# Reshaping a nanobody against a Megasphaera protein

Our target was a nucleotidyltransferase substrate-binding family protein from Megasphaera, or possibly one domain of it.

Target sequence: MGMSFEAFNASLTVLAQGADEDLNNLYIRNGIIRLFCKQFDAACDLFRSMLRQDGDALTVMGTAKEVIMAAYDSYSFVEEDVWLAMLEDRAGRNRQEPDSAVVWRIFSVYVPALQLLAVEATKKMYD

The site spanned helical residues from Asp81 to Asp89 and Ala101 to Tyr110, and the loop between them. Facing it was a nanobody, numbered here sequentially along its chain.

Starting nanobody: EVQLVESGGGLVQAGGSLRLSCVASGISISTPGNAWYRQPPGNERDWVATIFFDKTLYADSVKGRFTVSRDNAKNTLYLQMNSLEPEDTATYYCWDFRHDIWGQGTLVTVSS

Backbone model:
């Protein structure tokens, strides 16, 4: 958990700083979405580590959805609807929606949820 | 059966107002979000407005004139359209984020 947690925090800082960029630039929007996808994958791996540490070895091999559901069951700070919405955007499902709407969801909803995970994982690491 | 049904479209003069409704059945549309799109005659479907949790976002072309809202108790999404222009003529569709489904659309015609 230590090295994956440190990597998770470092990349989250980079993603969050993207809000200060020119969001009307298509290359910036594409870069932010790519960083979000990587951050979501890292968050799922962090959940797997936390669940394994808490004795849930079966979920380690589960899908991202299964990991989110188990995290929701185990950790009160996890809002299931937010994390399932992240999963849908990670999958890139609706091509008719503009990238600006996705970026807007990333900064308005997803980054705050990822930052909460960072805070709660820090507490767990030092307890 | 799962469906979204739009209503409230019609013929209106420029400067007028309409309120569109989208009623969901077989699913809940309360979270995470929903959107309105429109397809002008002979053109591609364009994004209009999104409501996502407690937040809203609008296309520049409708900002200040259109308002999206949701009544969770009625499982209904609304689009209040004010100061309508002929360029707003389109079939309007609602979309549900969680289930990735569309309604069949309701036609709005704005005459000059």
């Amino acid at each position: 958990m230590g090295m994956s947690f440190e990597a998770f925090n470092a990349s989250l800082t980079v993603l969050a700083q993207g809000a200060d960029e020119d969001l009307n630039n298509l290359y910036i929007r594409n870069g932010i979405i790519r960083l979000f996808c990587k951050q979501f994958d890292a968050a799922c791996d962090l959940f797997r580590s936390m669940l394994r540490q808490d004795g849930d070895a079966l979920t380690v091999m589960g899908t991202a959805k299964e990991v989110i559901m188990a995290a929701y069951d185990s950790y009160s700070f996890v809002e299931e609807d937010v994390w399932l919405a992240m999963l849908e955007d990670r999958a890139g499902r609706n091509r008719q929606e503009p990238d600006s709407a996705v970026v807007w969801r990333i900064f308005s909803v997803y980054v705050p949820a990822l930052q909460l995970l960072a805070v709660e994982a820090t507490k767990k690491m030092y307890d | 059966e799962v469906q979204l049904v739009e209503s409230g479209g019609g013929l209106v003069q420029a400067g007028g107002s309409l309120r569109l409704s989208c009623v969901a059945s077989g699913i809940s549309i309360s979270t995470p979000g929903n959107a309105w799109y429109r397809q002008p005659p002979g053109n591609e479907r364009d994004w209009v407005a999104t409501i996502f949790f407690d937040k809203t976002l609008y296309a520049d072309s409708v900002k200040g004139r259109f308002t999206v809202s949701r009544d969770n108790a009625k499982n209904t999404l609304y689009l209040q359209m004010n100061s309508l222009e002929p360029e707003d003529t389109a079939t309007y569709y609602c979309w549900d984020f969680r289930h990735d489904i569309w309604g069949q659309g309701t036609l709005v015609t704005v005459s000059s």

All structures and outcomes came from computation, so real binding may differ. Each mutant was built on the best design so far, the working design, and compared with it.

## Arginine 98 to methionine, histidine 99 to glutamate

We began in the binder's CDR3, where Arg98 formed a salt bridge with the target's Asp81 and His99 made no steady contact. We examined predicted binding, and the result was a loss relative to the working design. Met98 lay against the target's Glu88, while Glu99 found no partner. Removing a positive charge and adding a negative one probably suited this acidic patch poorly.

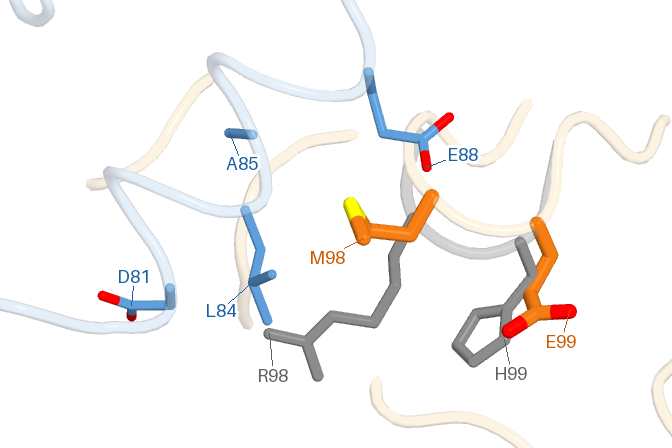
Arginine 98 to methionine and histidine 99 to glutamate near the target's Asp81 and Glu88, with old side chains gray, new ones orange and target residues blue. Each close-up shows one of several predicted models, with close polar atoms joined by dashes; the text follows the consensus of the predictions, so the two can differ.

## Lysine 55 to glutamine

In CDR2, Lys55 rested against the target's Trp104, Ser108 and Val109. All told, this mutant was predicted to bind far more weakly. Gln55 kept Trp104 and hydrogen-bonded to the backbone of Ser108, but lost Val109. Lysine's long hydrocarbon stem, or its charge, apparently offered more than that hydrogen bond.

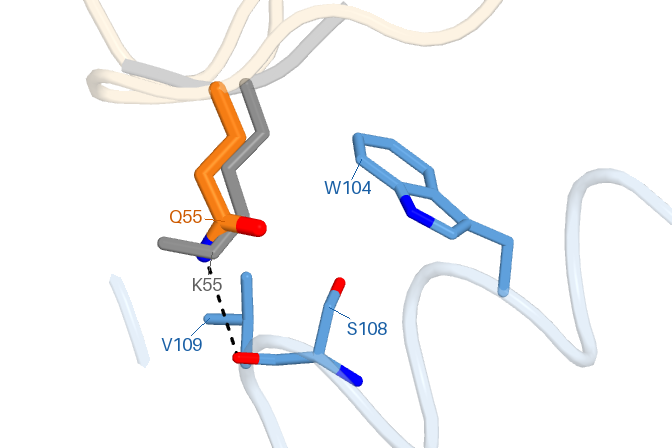
Lysine 55 to glutamine, with the target's Trp104, Ser108 and Val109.

## Phenylalanine 52 to alanine, threonine 56 to serine

Also in CDR2, Phe52 sat among the target's Ala85, Trp104, Arg105, Val109 and Tyr110, while Thr56 only grazed Trp104. The modelled interaction lost much of its strength. The mutant could not be placed reliably on the target. Losing such a well-surrounded ring was the likelier cause, though the replacements came together.

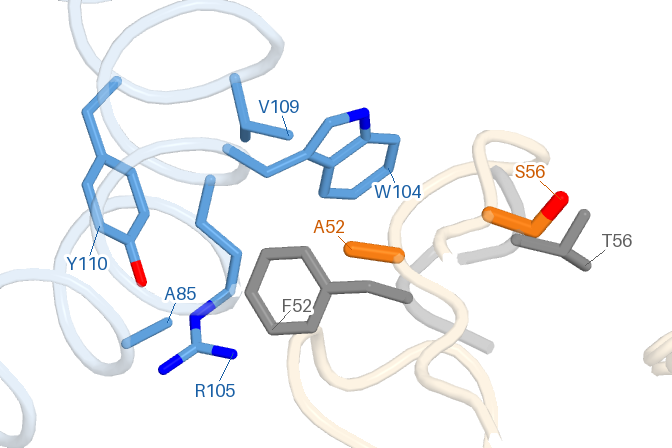
Phenylalanine 52 to alanine and threonine 56 to serine, with the target's Trp104, Arg105 and Tyr110.

## Arginine 98 to alanine

This time the binder's Arg98, partner of the target's Asp81, was replaced alone. The predicted interaction was severely undermined, and no dependable arrangement emerged. Alanine has neither charge nor reach, so the salt bridge probably helped anchor this design.

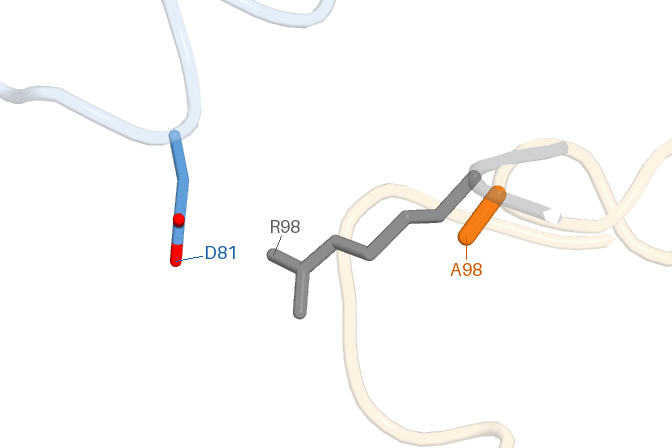
Arginine 98 to alanine, with the target's Asp81.

## Phenylalanine 52 to isoleucine, phenylalanine 53 to leucine

Beside the binder's Phe52, which touched the target's Trp104 and its neighbors, Phe53 covered the target's Asp81, Val82 and Val109. In the model, these replacements seemed to strongly disfavor complex formation. The nanobody's position became uncertain. Both new side chains were hydrophobic, which suggested that the size or flatness of at least one ring mattered too.

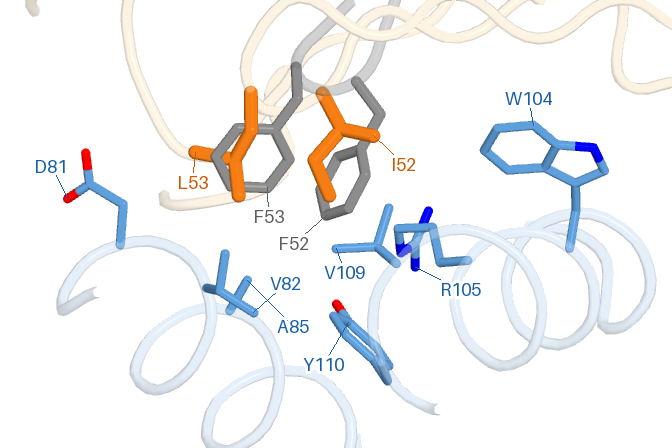
Phenylalanine 52 to isoleucine and phenylalanine 53 to leucine, with the target's Val82, Trp104 and Val109.

## Threonine 31 to lysine, phenylalanine 97 to leucine

Thr31 in CDR1 hydrogen-bonded to the target's Asp81. Phe97 in CDR3 contacted the target's Ala85, Glu88, Asp89 and Arg105, and its backbone bonded to Arg93. Predicted binding came out below that of the working design. Lys31 made a salt bridge with Asp81, but Leu97 retained only Arg105. The lost packing may have outweighed the new charge pair.

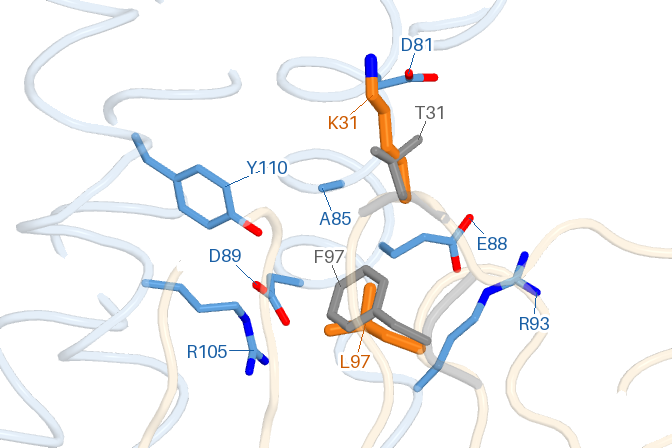
Threonine 31 to lysine and phenylalanine 97 to leucine, with the target's Asp81, Glu88 and Arg105.

## Phenylalanine 53 to tyrosine, aspartate 100 to glutamine

The binder's Phe53 lay over the target's Asp81, Val82 and Val109, and Asp100 in CDR3 paired with the target's Arg93. Overall, the mutant was expected to bind much more weakly. With no trustworthy complex to inspect, we could suspect either a hydroxyl crowding the valines or the missing charge opposite Arg93.

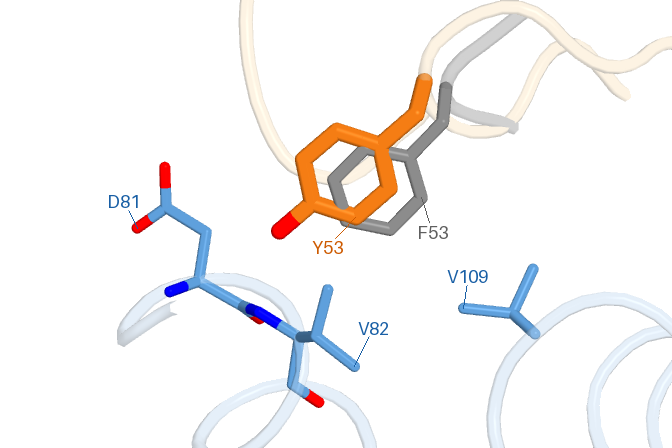
Phenylalanine 53 to tyrosine, with the target's Asp81, Val82 and Val109.

## Phenylalanine 97 to tyrosine

Here the binder's Phe97, between the target's Arg105 and the helix bearing Ala85, gained a hydroxyl. The computed interaction lost strength against the working design. Tyr97 hydrogen-bonded to the target's Asp89, Asn94 and Ala85 backbone, but the backbone bond to Arg93 vanished, as did some CDR2 packing. Accommodating the hydroxyl may have shifted the binder.

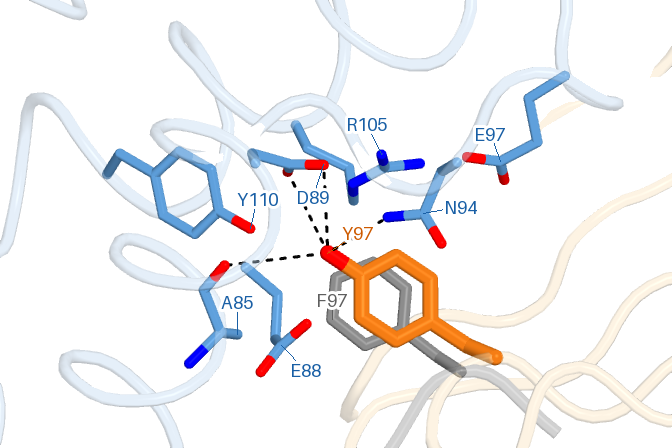
Phenylalanine 97 to tyrosine, with the target's Ala85, Asp89 and Asn94.

## Phenylalanine 97 to tryptophan, arginine 98 to lysine

These CDR3 neighbors supplied the ring beside the target's Arg105 and the charge opposite its Asp81. With both replacements, the predicted interaction was reinforced. Trp97 packed against the target's Ala85, Glu88 and Arg105, Lys98 preserved the salt bridge, and the framework's Trp47 reached the target's Glu97. The broader ring plausibly filled the space better, though neither replacement was tested alone. This mutant became the working design.

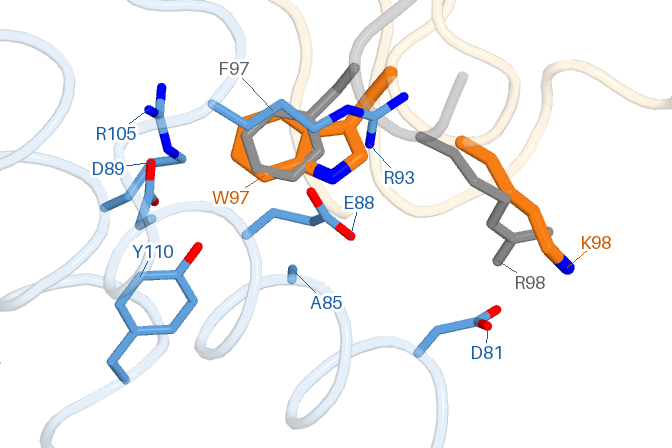
Phenylalanine 97 to tryptophan and arginine 98 to lysine, with the target's Asp81, Glu88 and Arg105.

## Threonine 56 to valine, lysine 98 to threonine

The binder's Thr56 brushed the target's Trp104, while Lys98 paired with Asp81. Relative to the working design, the replacements seemed to disfavor the modelled complex. Val56 remained peripheral, and Thr98 had no lasting contact. The likely cost was again the salt bridge.

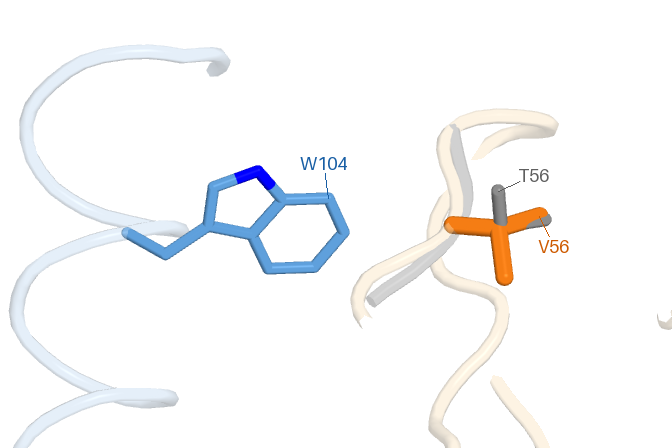
Threonine 56 to valine, with the target's Trp104.

## Threonine 50 to arginine, phenylalanine 52 to asparagine

Thr50 in CDR2 hydrogen-bonded to the target's Glu97, and Phe52 still occupied the patch around the target's Trp104. When we examined predicted binding, we found a large loss. No convincing placement was found. Asparagine put a small polar group where a ring had packed, and arginine may have been unwelcome near the target's Arg105.

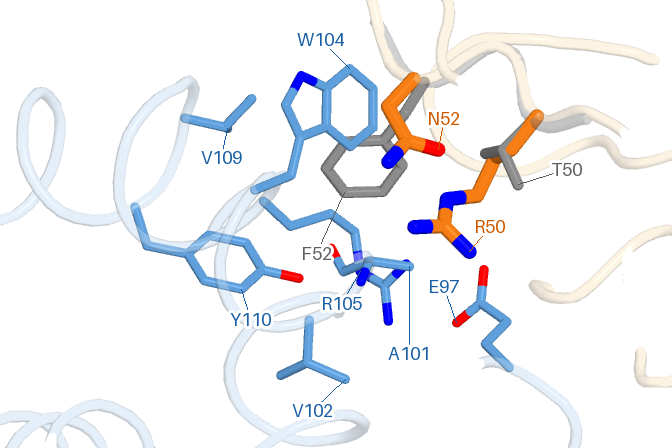
Threonine 50 to arginine and phenylalanine 52 to asparagine, laid onto the earlier design's pose, with the target's Glu97, Trp104 and Arg105.

## Threonine 50 to tyrosine

Next the binder's Thr50, bonded to the target's Glu97, was replaced by itself. All told, the mutant was predicted to bind more strongly. Tyr50 gave up that bond and settled against the target's Ala101 and Trp104. The binder's Trp97 gained a backbone bond to the target's Arg95, although Thr31 lost its bond to Asp81. Covering hydrophobic surface appeared worth the trade, and we carried Tyr50 forward.

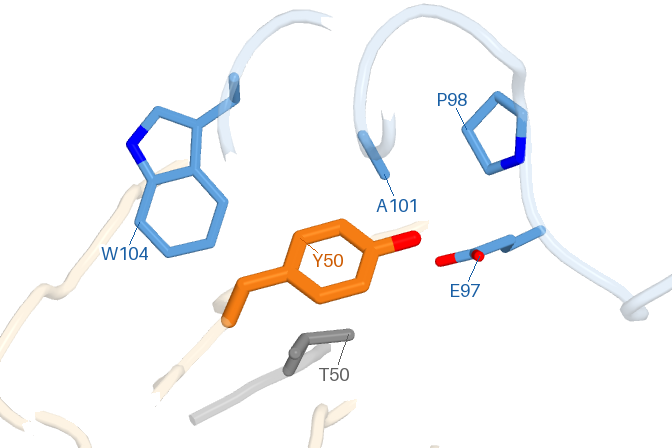
Threonine 50 to tyrosine, with the target's Glu97, Ala101 and Trp104.

## Isoleucine 51 to glycine, phenylalanine 52 to tyrosine

The binder's Ile51 had no steady target contact, whereas Phe52 touched the target's Trp104, Arg105, Val109 and Tyr110. The modelled interaction lost considerable strength. Tyr52 kept those partners and added a hydrogen bond to Tyr110, so its contacts did not explain the drop. Gly51, also out of contact, may have loosened CDR2, or the hydroxyl may have been costly to bury.

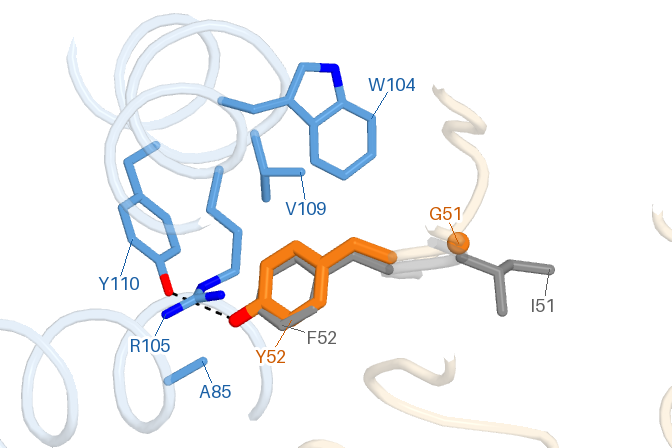
Isoleucine 51 to glycine and phenylalanine 52 to tyrosine, with the target's Trp104, Val109 and Tyr110.

## Tryptophan 95 to methionine, tryptophan 97 to tyrosine

In CDR3, Trp95 leaned on the target's Arg95 and Glu97. The binder's Trp97 touched both, along with the target's Ala85, Glu88 and Arg105. These replacements badly undermined the predicted interaction. Met95 lost steady contact, and Tyr97 held only the target's loop, at Arg93 and Arg95. CDR3 had apparently lost much of its grip on the helices.

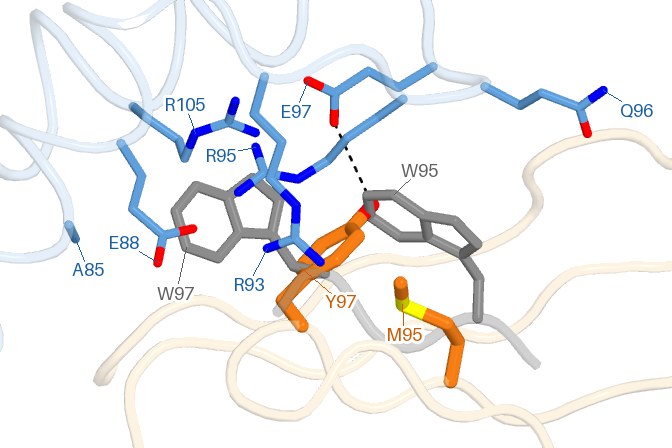
Tryptophan 95 to methionine and tryptophan 97 to tyrosine, with the target's Arg93, Arg95 and Arg105.

## Tyrosine 50 to tryptophan, tryptophan 97 to serine

The binder's Tyr50 covered the target's Ala101 and Trp104, and its Trp97 spanned the target's helices and loop. The computation suggested that this pair strongly disfavored complex formation. Trp50 extended to the target's Pro98 and Ser100, but Ser97 merely skimmed the loop. Extra packing at one position probably could not repay a missing ring at the other.

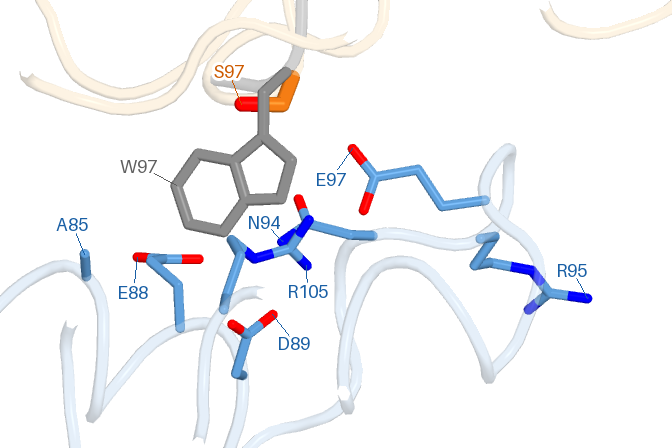
Tryptophan 97 to serine, with the target's Asn94, Glu97 and Arg105.

## Phenylalanine 53 to tyrosine, tryptophan 97 to phenylalanine

The binder's Phe53 now touched the target's Asp81, Val82, Ala85 and Val109, while Trp97's contacts included a hydrogen bond to the target's Glu97. Predicted binding fell far below that of the working design. Tyr53 bonded to the backbone of Asp81 and Val82 but left Ala85. Phe97 kept its helical contacts, yet lost the Glu97 bond and its packing on the target's Arg95. Either replacement could have been responsible.

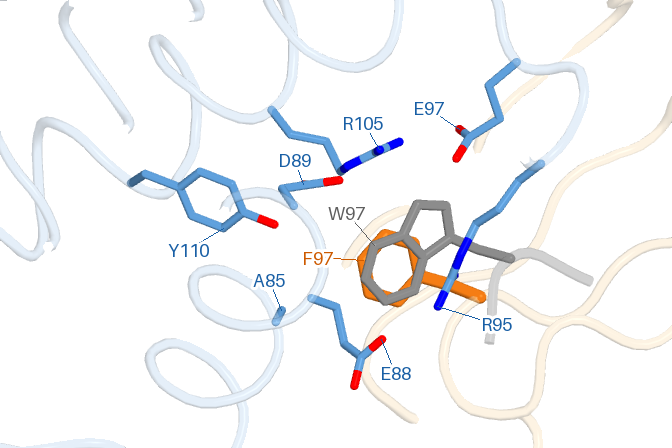
Tryptophan 97 to phenylalanine, with the target's Arg95, Glu97 and Arg105.

## Tyrosine 50 to leucine, tryptophan 95 to tyrosine

The binder's Tyr50 rested on the target's Ala101 and Trp104, and Trp95 on the target's Arg95 and Glu97. Taken together, the replacements were predicted to give stronger binding. Leu50 kept Trp104, and both Tyr95 and the framework's Tyr37 hydrogen-bonded to the target's Arg95. The binder's Thr31 regained Asp81, though Trp97 shed some contacts. Slimmer side chains may have let the target's loop settle against the framework. This became the working design.

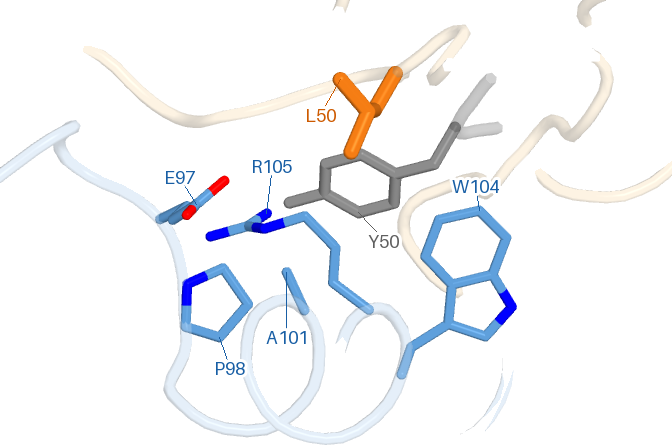
Tyrosine 50 to leucine, with the target's Ala101 and Trp104.

## Lysine 55 to alanine, tryptophan 97 to phenylalanine

The binder's Lys55 lay along the target's Trp104 and Ser108, and Trp97 against the target's Arg95 and Arg105. The expected interaction lost a great deal of strength, and the model offered no reliable complex. Both side chains had shrunk, presumably weakening two parts of the interface at once.

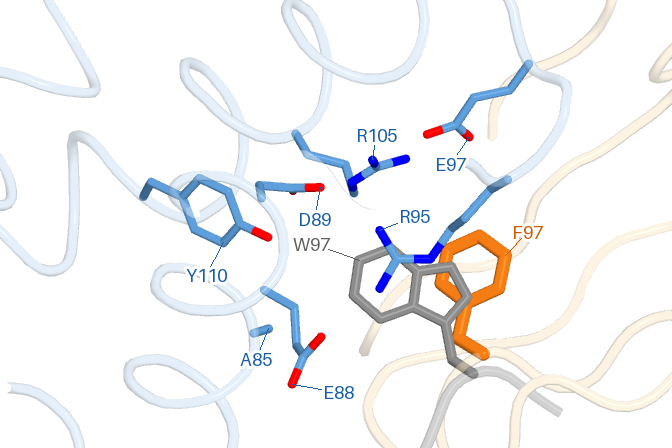
Tryptophan 97 to phenylalanine, with the target's Glu88, Arg95 and Arg105.

## Leucine 50 to glutamate, tyrosine 95 to arginine

The binder's Leu50 touched the target's Trp104, and Tyr95 bonded to the target's Arg95. With these charges introduced, the predicted interaction was sharply undermined. Glu50 formed a salt bridge with the target's Arg105 but sat near its like-charged Glu97. The binder's new Arg95 bonded to the target's Asn94 instead. Repulsion and lost packing probably outweighed the gains.

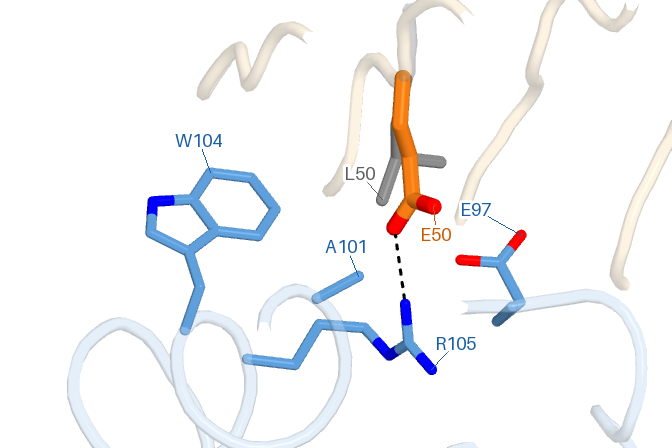
Leucine 50 to glutamate, with the target's Glu97, Trp104 and Arg105.

## What this target wanted

The best design carried Leu50, Tyr95, Trp97 and Lys98. It was predicted to bind far better than the start, with a confidently modelled interface.

Final nanobody: EVQLVESGGGLVQAGGSLRLSCVASGISISTPGNAWYRQPPGNERDWVALIFFDKTLYADSVKGRFTVSRDNAKNTLYLQMNSLEPEDTATYYCYDWKHDIWGQGTLVTVSS

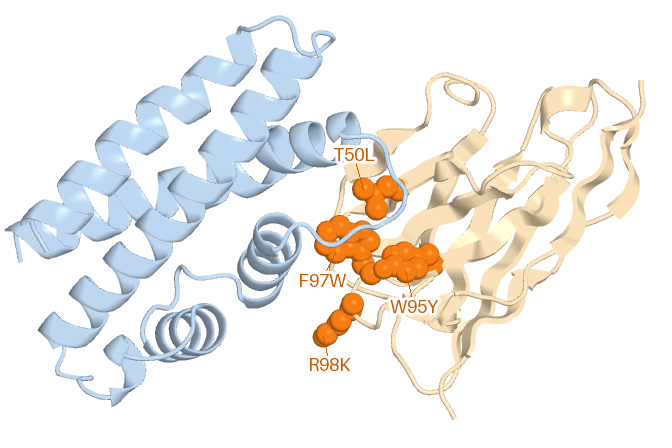
The final complex, with the target pale blue, the binder pale orange and side chains that differ from the start as orange spheres.

The predictions favored a hydrophobic CDR2 face: phenylalanines at binder positions 52 and 53 over the target's helices, with leucine or tyrosine at 50 and lysine at 55 against its Trp104. Every mutant altering either phenylalanine fared much worse, although none altered just one residue.

In CDR3, they favored tryptophan at 97 against the target's Arg95 and Arg105, and tyrosine at 95, alongside Leu50, bonding to the target's loop. The binder's Asp100 paired with the target's Arg93, while framework residues Tyr37, Arg45 and Trp47 also held that loop. Near the target's Asp81, Thr31 supplied a hydrogen bond, and a positive residue at binder position 98 was preferred, though its salt bridge was not a steady feature of the final model.

The predictions argued against shrinking the binder's rings at 52, 53 and 97, shortening Lys55, neutralizing position 98 and, more tentatively, charging position 50. Above all, new hydrogen bonds and salt bridges often failed to compensate for lost packing.